# Fitting an antibody to the RimM PRC barrel

How does an antibody cover a surface where oily side chains lie beside acids, lysines and exposed backbone? That is the problem posed by this site on the PRC barrel domain of ribosome maturation factor RimM from Photobacterium profundum. All structures and binding outcomes here are computed, and none is measured.

Target sequence: GEEFYWRELYGMSVVTTEGYDLGKVTDILETGSNDVLVVKANLKDAFGQKERLIPFLDEQVIKSIDRTAQRIEVDWDPGF

Starting antibody Fv: VH: QVQLQESGPGLVKPSETLSLTCTVSGFSISSYSLHWVRQAPGKGLEWLGVIKGPYGTIYNTPFTSRLTISVDTSKNQFSLKLSSVTAADTAVYYCARDKEGVFSHWGQGTLVTVSS VL: EIVLTQSPDFQSVTPKEKVTITCRASQSVDDYLHWYQQKPDQSPKLLIKHSDELVSGIPSRFSGSGSGTDFTLTINSLEAEDAATYYCQQSLRGLFTFGQGTKLEIK

Numbering runs sequentially along each chain and follows no antibody scheme. Binder residues are marked VH or VL, and the rest belong to the target. Each trial starts from the working design, the best so far.

## The heavy-chain loops

Is VH Y32I+S33I+E100H with VL G94V predicted to harm or help the complex? Beforehand, VH Y32 and S33 graze target F80, VH E100 rests on Q49, and VL G94 brushes L53.

It is harmful, and the starting design stays. No reliable pose emerges to show which swap is responsible.

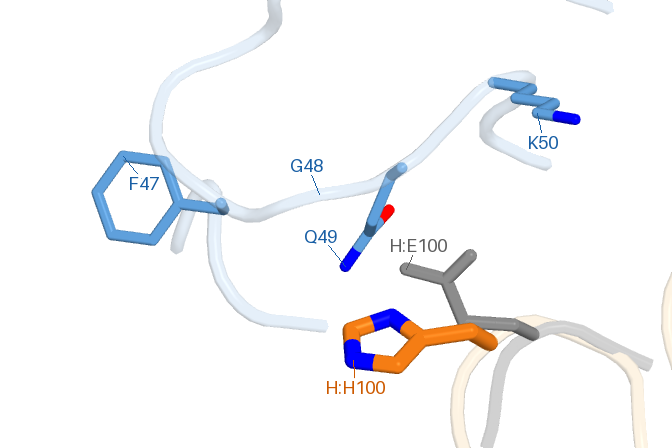
VH E100H is shown with the old side chain in gray, the new in orange, and target F47, G48, Q49 and K50 in blue. These views use one predicted model apiece and draw its polar contacts as dashes; the discussion ignores those that don't recur across predictions.

Does VH K99I+E100Q give better predicted affinity than the working design has? VH K99 hydrogen-bonds to the backbone of target G79, while VH E100 lies against Q49.

No, predicted affinity is slightly poorer, and the pair is dropped. The pose is too uncertain to explain why.

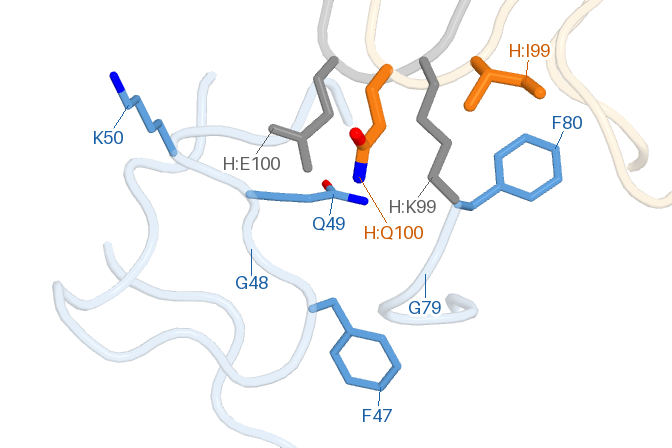
VH K99I+E100Q is shown with target F47 through K50, G79 and F80.

Does VH K52A disrupt the modelled association? This lysine hydrogen-bonds to the backbone of target L53 and leans on L53, P55 and F80.

Yes, modelled association is disrupted, so the lysine stays. There is no trustworthy pose, but alanine is probably too short to cover this nonpolar patch.

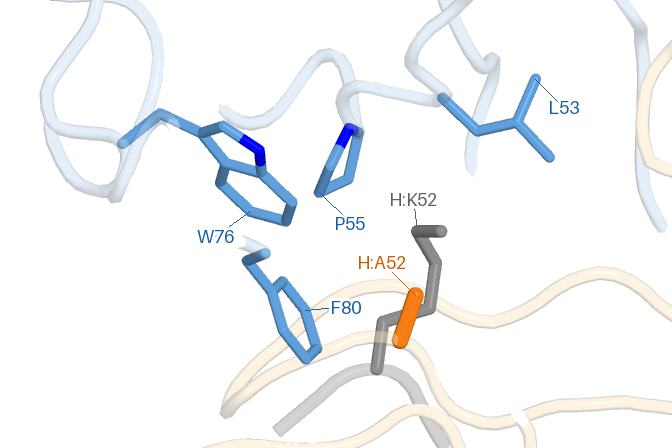
VH K52A appears beside target L53, P55, W76 and F80.

## Contacts across both chains

Is VH S33P+G56V with VL Y32L+L95R harmful or helpful to the predicted complex? VH S33 grazes target F80, VH G56 has no lasting contact, VL Y32 rests on K50 and E51, and VL L95 brushes L29.

It is slightly helpful, and all four swaps carry forward. In a shifted pose, VH V56 meets V36 and P55, VH P33 still grazes F80, VL L32 keeps only K50, and VL R95 brushes E30. VH K52 leaves L53 and P55 and bonds to the F80 backbone, while VH Y55 trades W76 for L57 and a backbone hydrogen bond to N34. The valine's nonpolar contact may help, but its effect is not isolated.

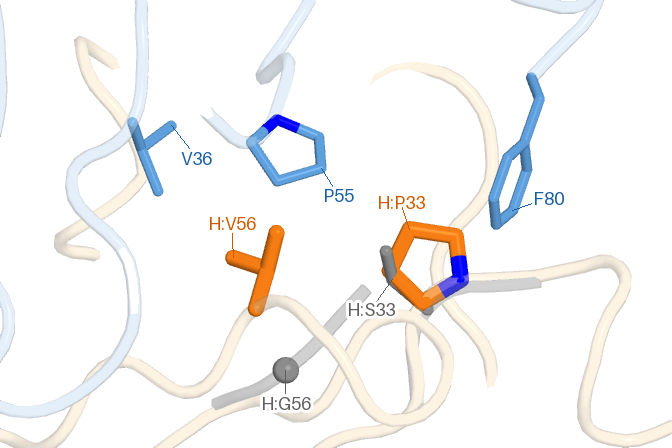
VH S33P+G56V is shown near target V36, P55 and F80, with the old binder laid onto the new pose.

Does VH E100Q with VL F96Y improve predicted affinity? VH E100 now only skims target G48, and VL F96 has no steady partner on the target.

Yes, predicted affinity is better, and both swaps are kept. VH Q100 settles against G48 and hydrogen-bonds to its backbone, while VL Y96 still makes no steady contact. An amide can donate a hydrogen bond to a backbone carbonyl, which a carboxylate cannot. That may explain the gain, though the tyrosine could act indirectly.

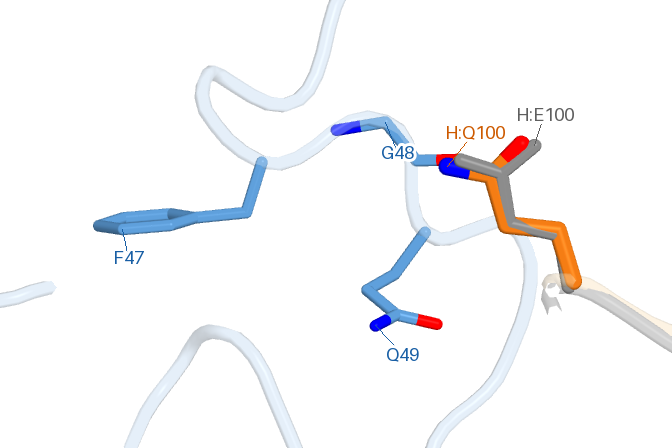
VH E100Q is shown beside target F47, G48 and Q49.

Does VH S31N+S104A with VL D30E+S91D disrupt the computed association? VH S31 grazes target F80, VH S104 has no lasting contact, VL D30 forms a salt bridge with K40, and VL S91 brushes E51.

Yes, computed association suffers, and the set is discarded. These contacts persist and VH Y55 regains W76, so they do not explain the loss. Repulsion between VL D91 and target E51 is one possibility.

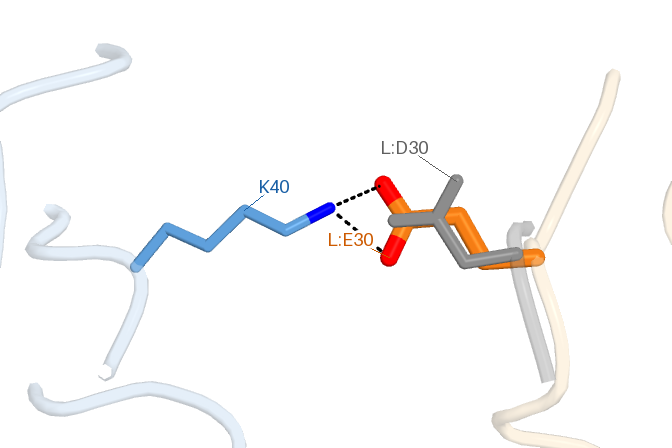
VL D30E is shown with target K40.

## The surface around target F80

Is VH K52L expected to harm or help the complex? The lysine currently lies against target F80 and hydrogen-bonds to its backbone.

It helps greatly and joins the working design. Leucine keeps the F80 contact without the hydrogen bond. Nearby, VH P33 closes onto F80, VH Y55 onto W76 and VH V56 onto T31, although VL D30 loses its salt bridge with K40. Leucine probably supplies the bulk that alanine lacks without the cost of burying lysine's charge.

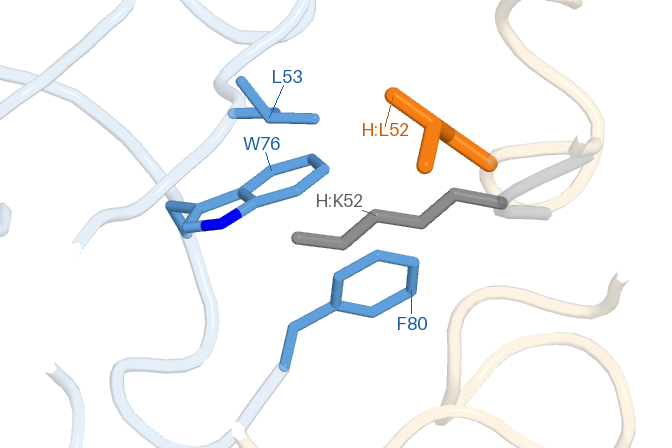
VH K52L appears with target L53, W76 and F80.

Does VH S31G+P33S+L52Q+S104D give better predicted affinity? VH P33 and L52 both rest on target F80, VH S31 grazes it, and VH S104 has no steady contact.

No, predicted affinity is poorer, and nothing is kept. VH Q52 touches F80 and bonds to the L53 backbone, but VH S33 loses F80, VH Y55 loses W76, and VH V56 loses T31. New hydrogen bonds here and elsewhere apparently fail to repay the lost packing.

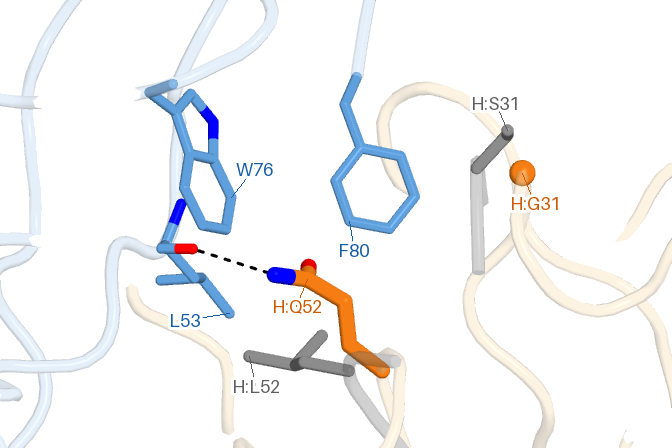
VH S31G+L52Q is shown near target L53, W76 and F80.

Does VH S31F+L52A+Q100L with VL D31Q disrupt the modelled association? VH S31 skims target F80 and VH L52 presses on it. VH Q100 bonds to the F47 backbone and rests on G48, while VL D31 pairs with the charge of K50.

Yes, modelled association is severely disrupted, and the set is dropped. No dependable pose results. Removing nonpolar bulk, a hydrogen bond and a salt bridge together is a plausible cause.

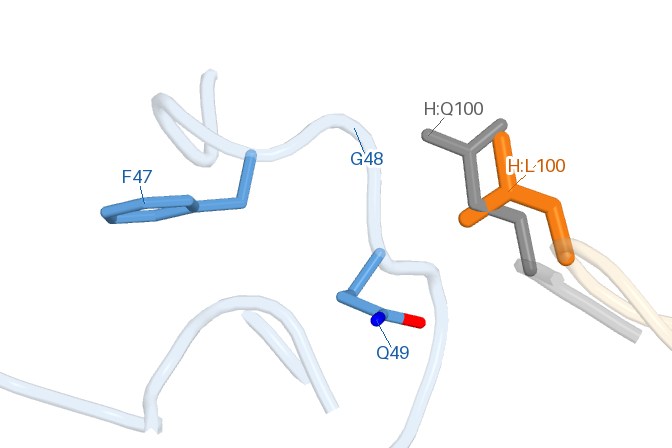
VH Q100L appears beside target F47, G48 and Q49.

## The charges at target K50 and E51

Is VH Y32L with VL H50Y+S91N+L92R harmful or helpful to the predicted complex? VH Y32 grazes target F80, VL H50 lies along K50, and VL S91 and L92 brush E51.

It is roughly neutral, and the working design stands. VH L32 sits more fully on F80 and VL Y50 keeps K50. VL N91 and R92 only skim E51, so the added positive charge seems to find little use.

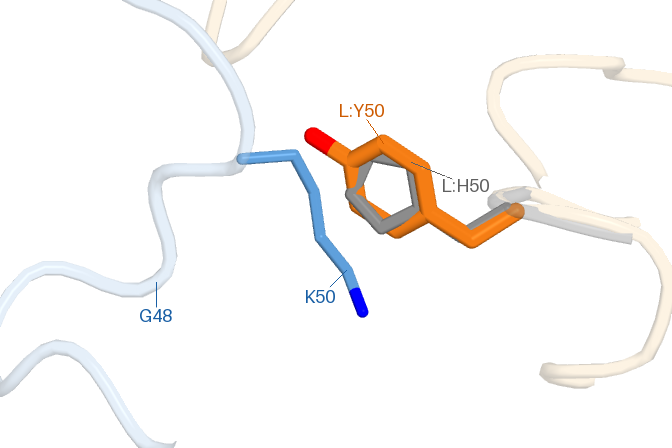
VL H50Y is shown with target G48 and K50.

Does VL H50E, replacing the histidine that lies along target K50, give better predicted affinity?

No, predicted affinity is about equal, and histidine stays. Glutamate keeps the contact and adds a salt bridge to K50. Elsewhere, hydrogen bonds form to the G48 and E30 backbones, but VH Y55 loses its bond to N34 and VH Q100 its packing against G48. These changes may cancel, and a salt bridge often does little more than repay the water it displaces.

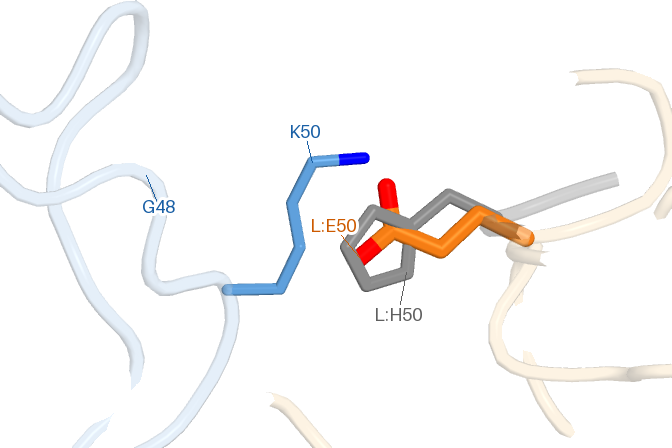
VL H50E is shown with target G48 and K50.

## CDR-H1, CDR-H2 and the light-chain edge

Does VH S31N+Y32S+P33Q+K99I disrupt the computed association? VH S31 and Y32 graze target F80, VH P33 rests on it, and VH K99 currently has no steady contact.

No, computed association is essentially unaffected, and the set is not adopted. VH N31 hydrogen-bonds to D77, and both it and VH Q33 lie against F80. Other contacts form too, while VH Y55 loses its bond to N34. The contacts do not clearly explain the tie.

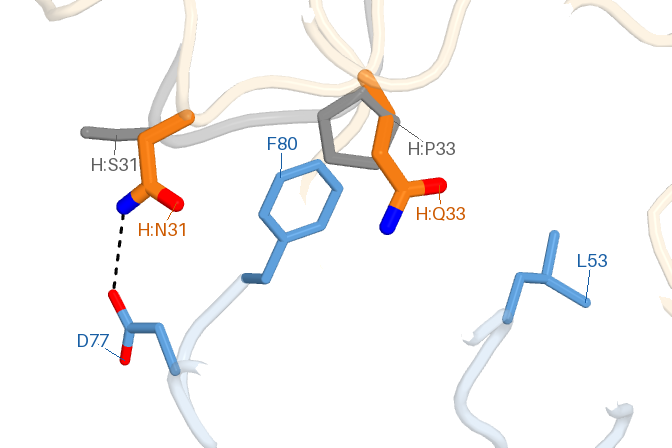
VH S31N+P33Q appears with target L53, D77 and F80.

Is VH Y55S with VL D31E+S91R+L92K predicted to harm or help the complex? VH Y55 covers target P55, L57 and W76 and bonds through its backbone to N34. VL D31 forms a salt bridge with K50, and VL S91 and L92 brush E51.

It is harmful and is set aside. VH S55 merely skims target S33 and L57, and VL E31 loses K50. VL R91 gains a salt bridge and a hydrogen bond with E51 and meets L53, but the lost aromatic cover and K50 pairing probably outweigh that.

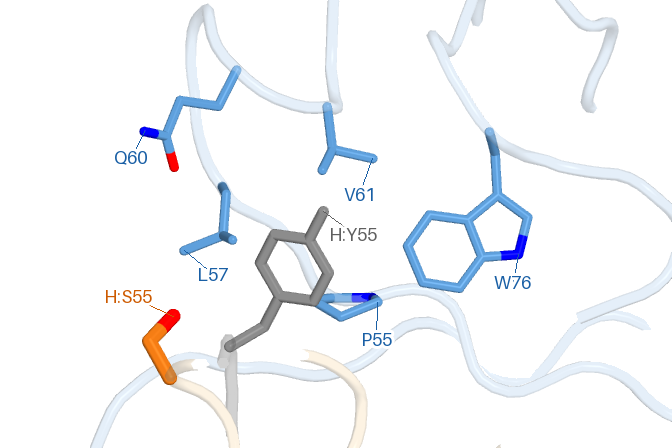
VH Y55S is shown among target P55, L57, Q60, V61 and W76.

Does VH S31N+Y32S+T57A with VL D52S improve predicted affinity? VH S31 and Y32 graze target F80, VH T57 brushes T31, and VL D52 has no lasting contact.

Yes, predicted affinity is slightly better, and all four swaps carry forward. The new residues touch the target lightly at most, but VH L52 now also reaches V36, L53 and P55. The benefit may come indirectly from seating that leucine better, with no single swap earning the credit.

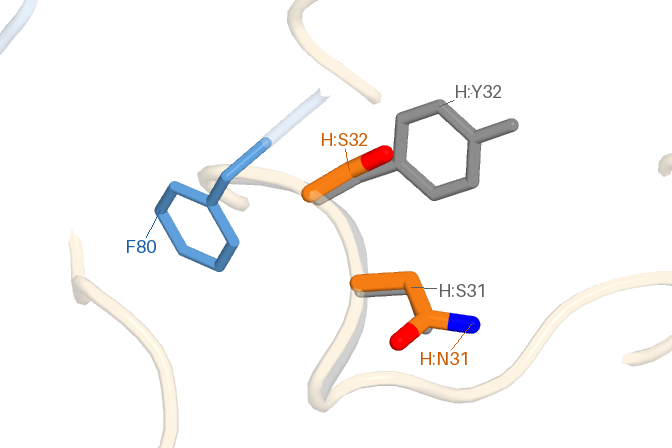
VH S31N+Y32S is shown beside target F80.

Does VH S32T+Y55L with VL R93Y+G94I disrupt the modelled association? VH S32 grazes target F80, and VH Y55 bonds to N34 while spanning P55, L57, Q60, V61 and W76. VL R93 forms a salt bridge with D27 and bonds through its backbone to E51, and VL G94 skims L29, E51 and L53.

Yes, modelled association is badly disrupted, and the set is dropped. Without a reliable pose the cause is uncertain, but losing the aromatic ring, breaking the salt bridge and crowding the glycine's position could all contribute.

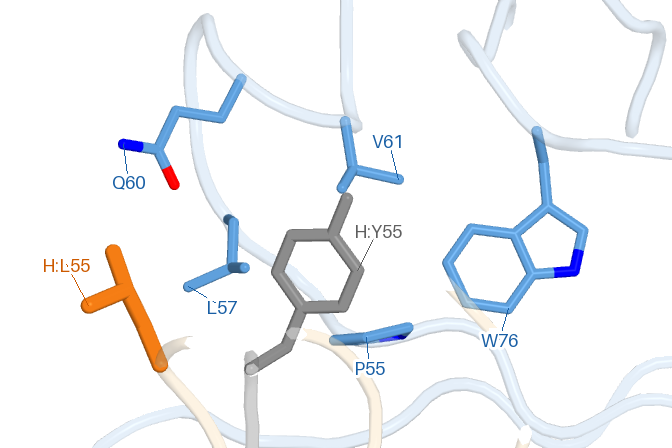
VH Y55L is shown among target P55, L57, Q60, V61 and W76.

## The whole interface

The best design carries VH S31N+Y32S+S33P+K52L+G56V+T57A+E100Q and VL Y32L+D52S+L95R+F96Y. It is predicted to bind far better than the start, and its interface is modelled with confidence.

Final sequence: VH: QVQLQESGPGLVKPSETLSLTCTVSGFSISNSPLHWVRQAPGKGLEWLGVILGPYVAIYNTPFTSRLTISVDTSKNQFSLKLSSVTAADTAVYYCARDKQGVFSHWGQGTLVTVSS VL: EIVLTQSPDFQSVTPKEKVTITCRASQSVDDLLHWYQQKPDQSPKLLIKHSSELVSGIPSRFSGSGSGTDFTLTINSLEAEDAATYYCQQSLRGRYTFGQGTKLEIK

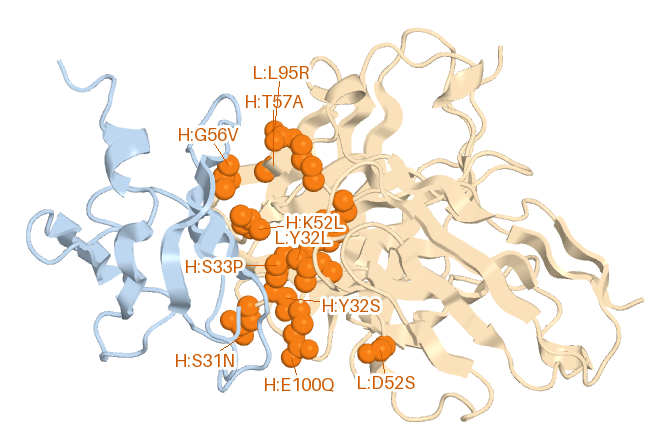
The final complex shows the target in pale blue and the binder in pale orange, with side chains that differ from the start as orange spheres.

What does this target want from a binder? The predictions favor a nonpolar core built on CDR-H2. The clearest evidence is for leucine at VH 52, against target V36, L53, P55 and F80. Beside it, tyrosine at VH 55 covers the surface around W76, valine at VH 56 meets T31, V36 and P55, and proline at VH 33 touches F80.

Around that core, they favor matched polar partners: glutamine at VH 100 for the target backbone at F47 and G48, aspartate at VL 31 for K50, and arginine at VL 93 for D27. These preferences are less certain, since they come from combined swaps.

The predictions argue against a small, polar or charged residue at VH 52 and, more tentatively, against giving up the VH Y55 ring or the salt bridges to K50 and D27. Extra hydrogen bonds and salt bridges bring no dependable predicted gain, especially when nonpolar packing is lost along the way.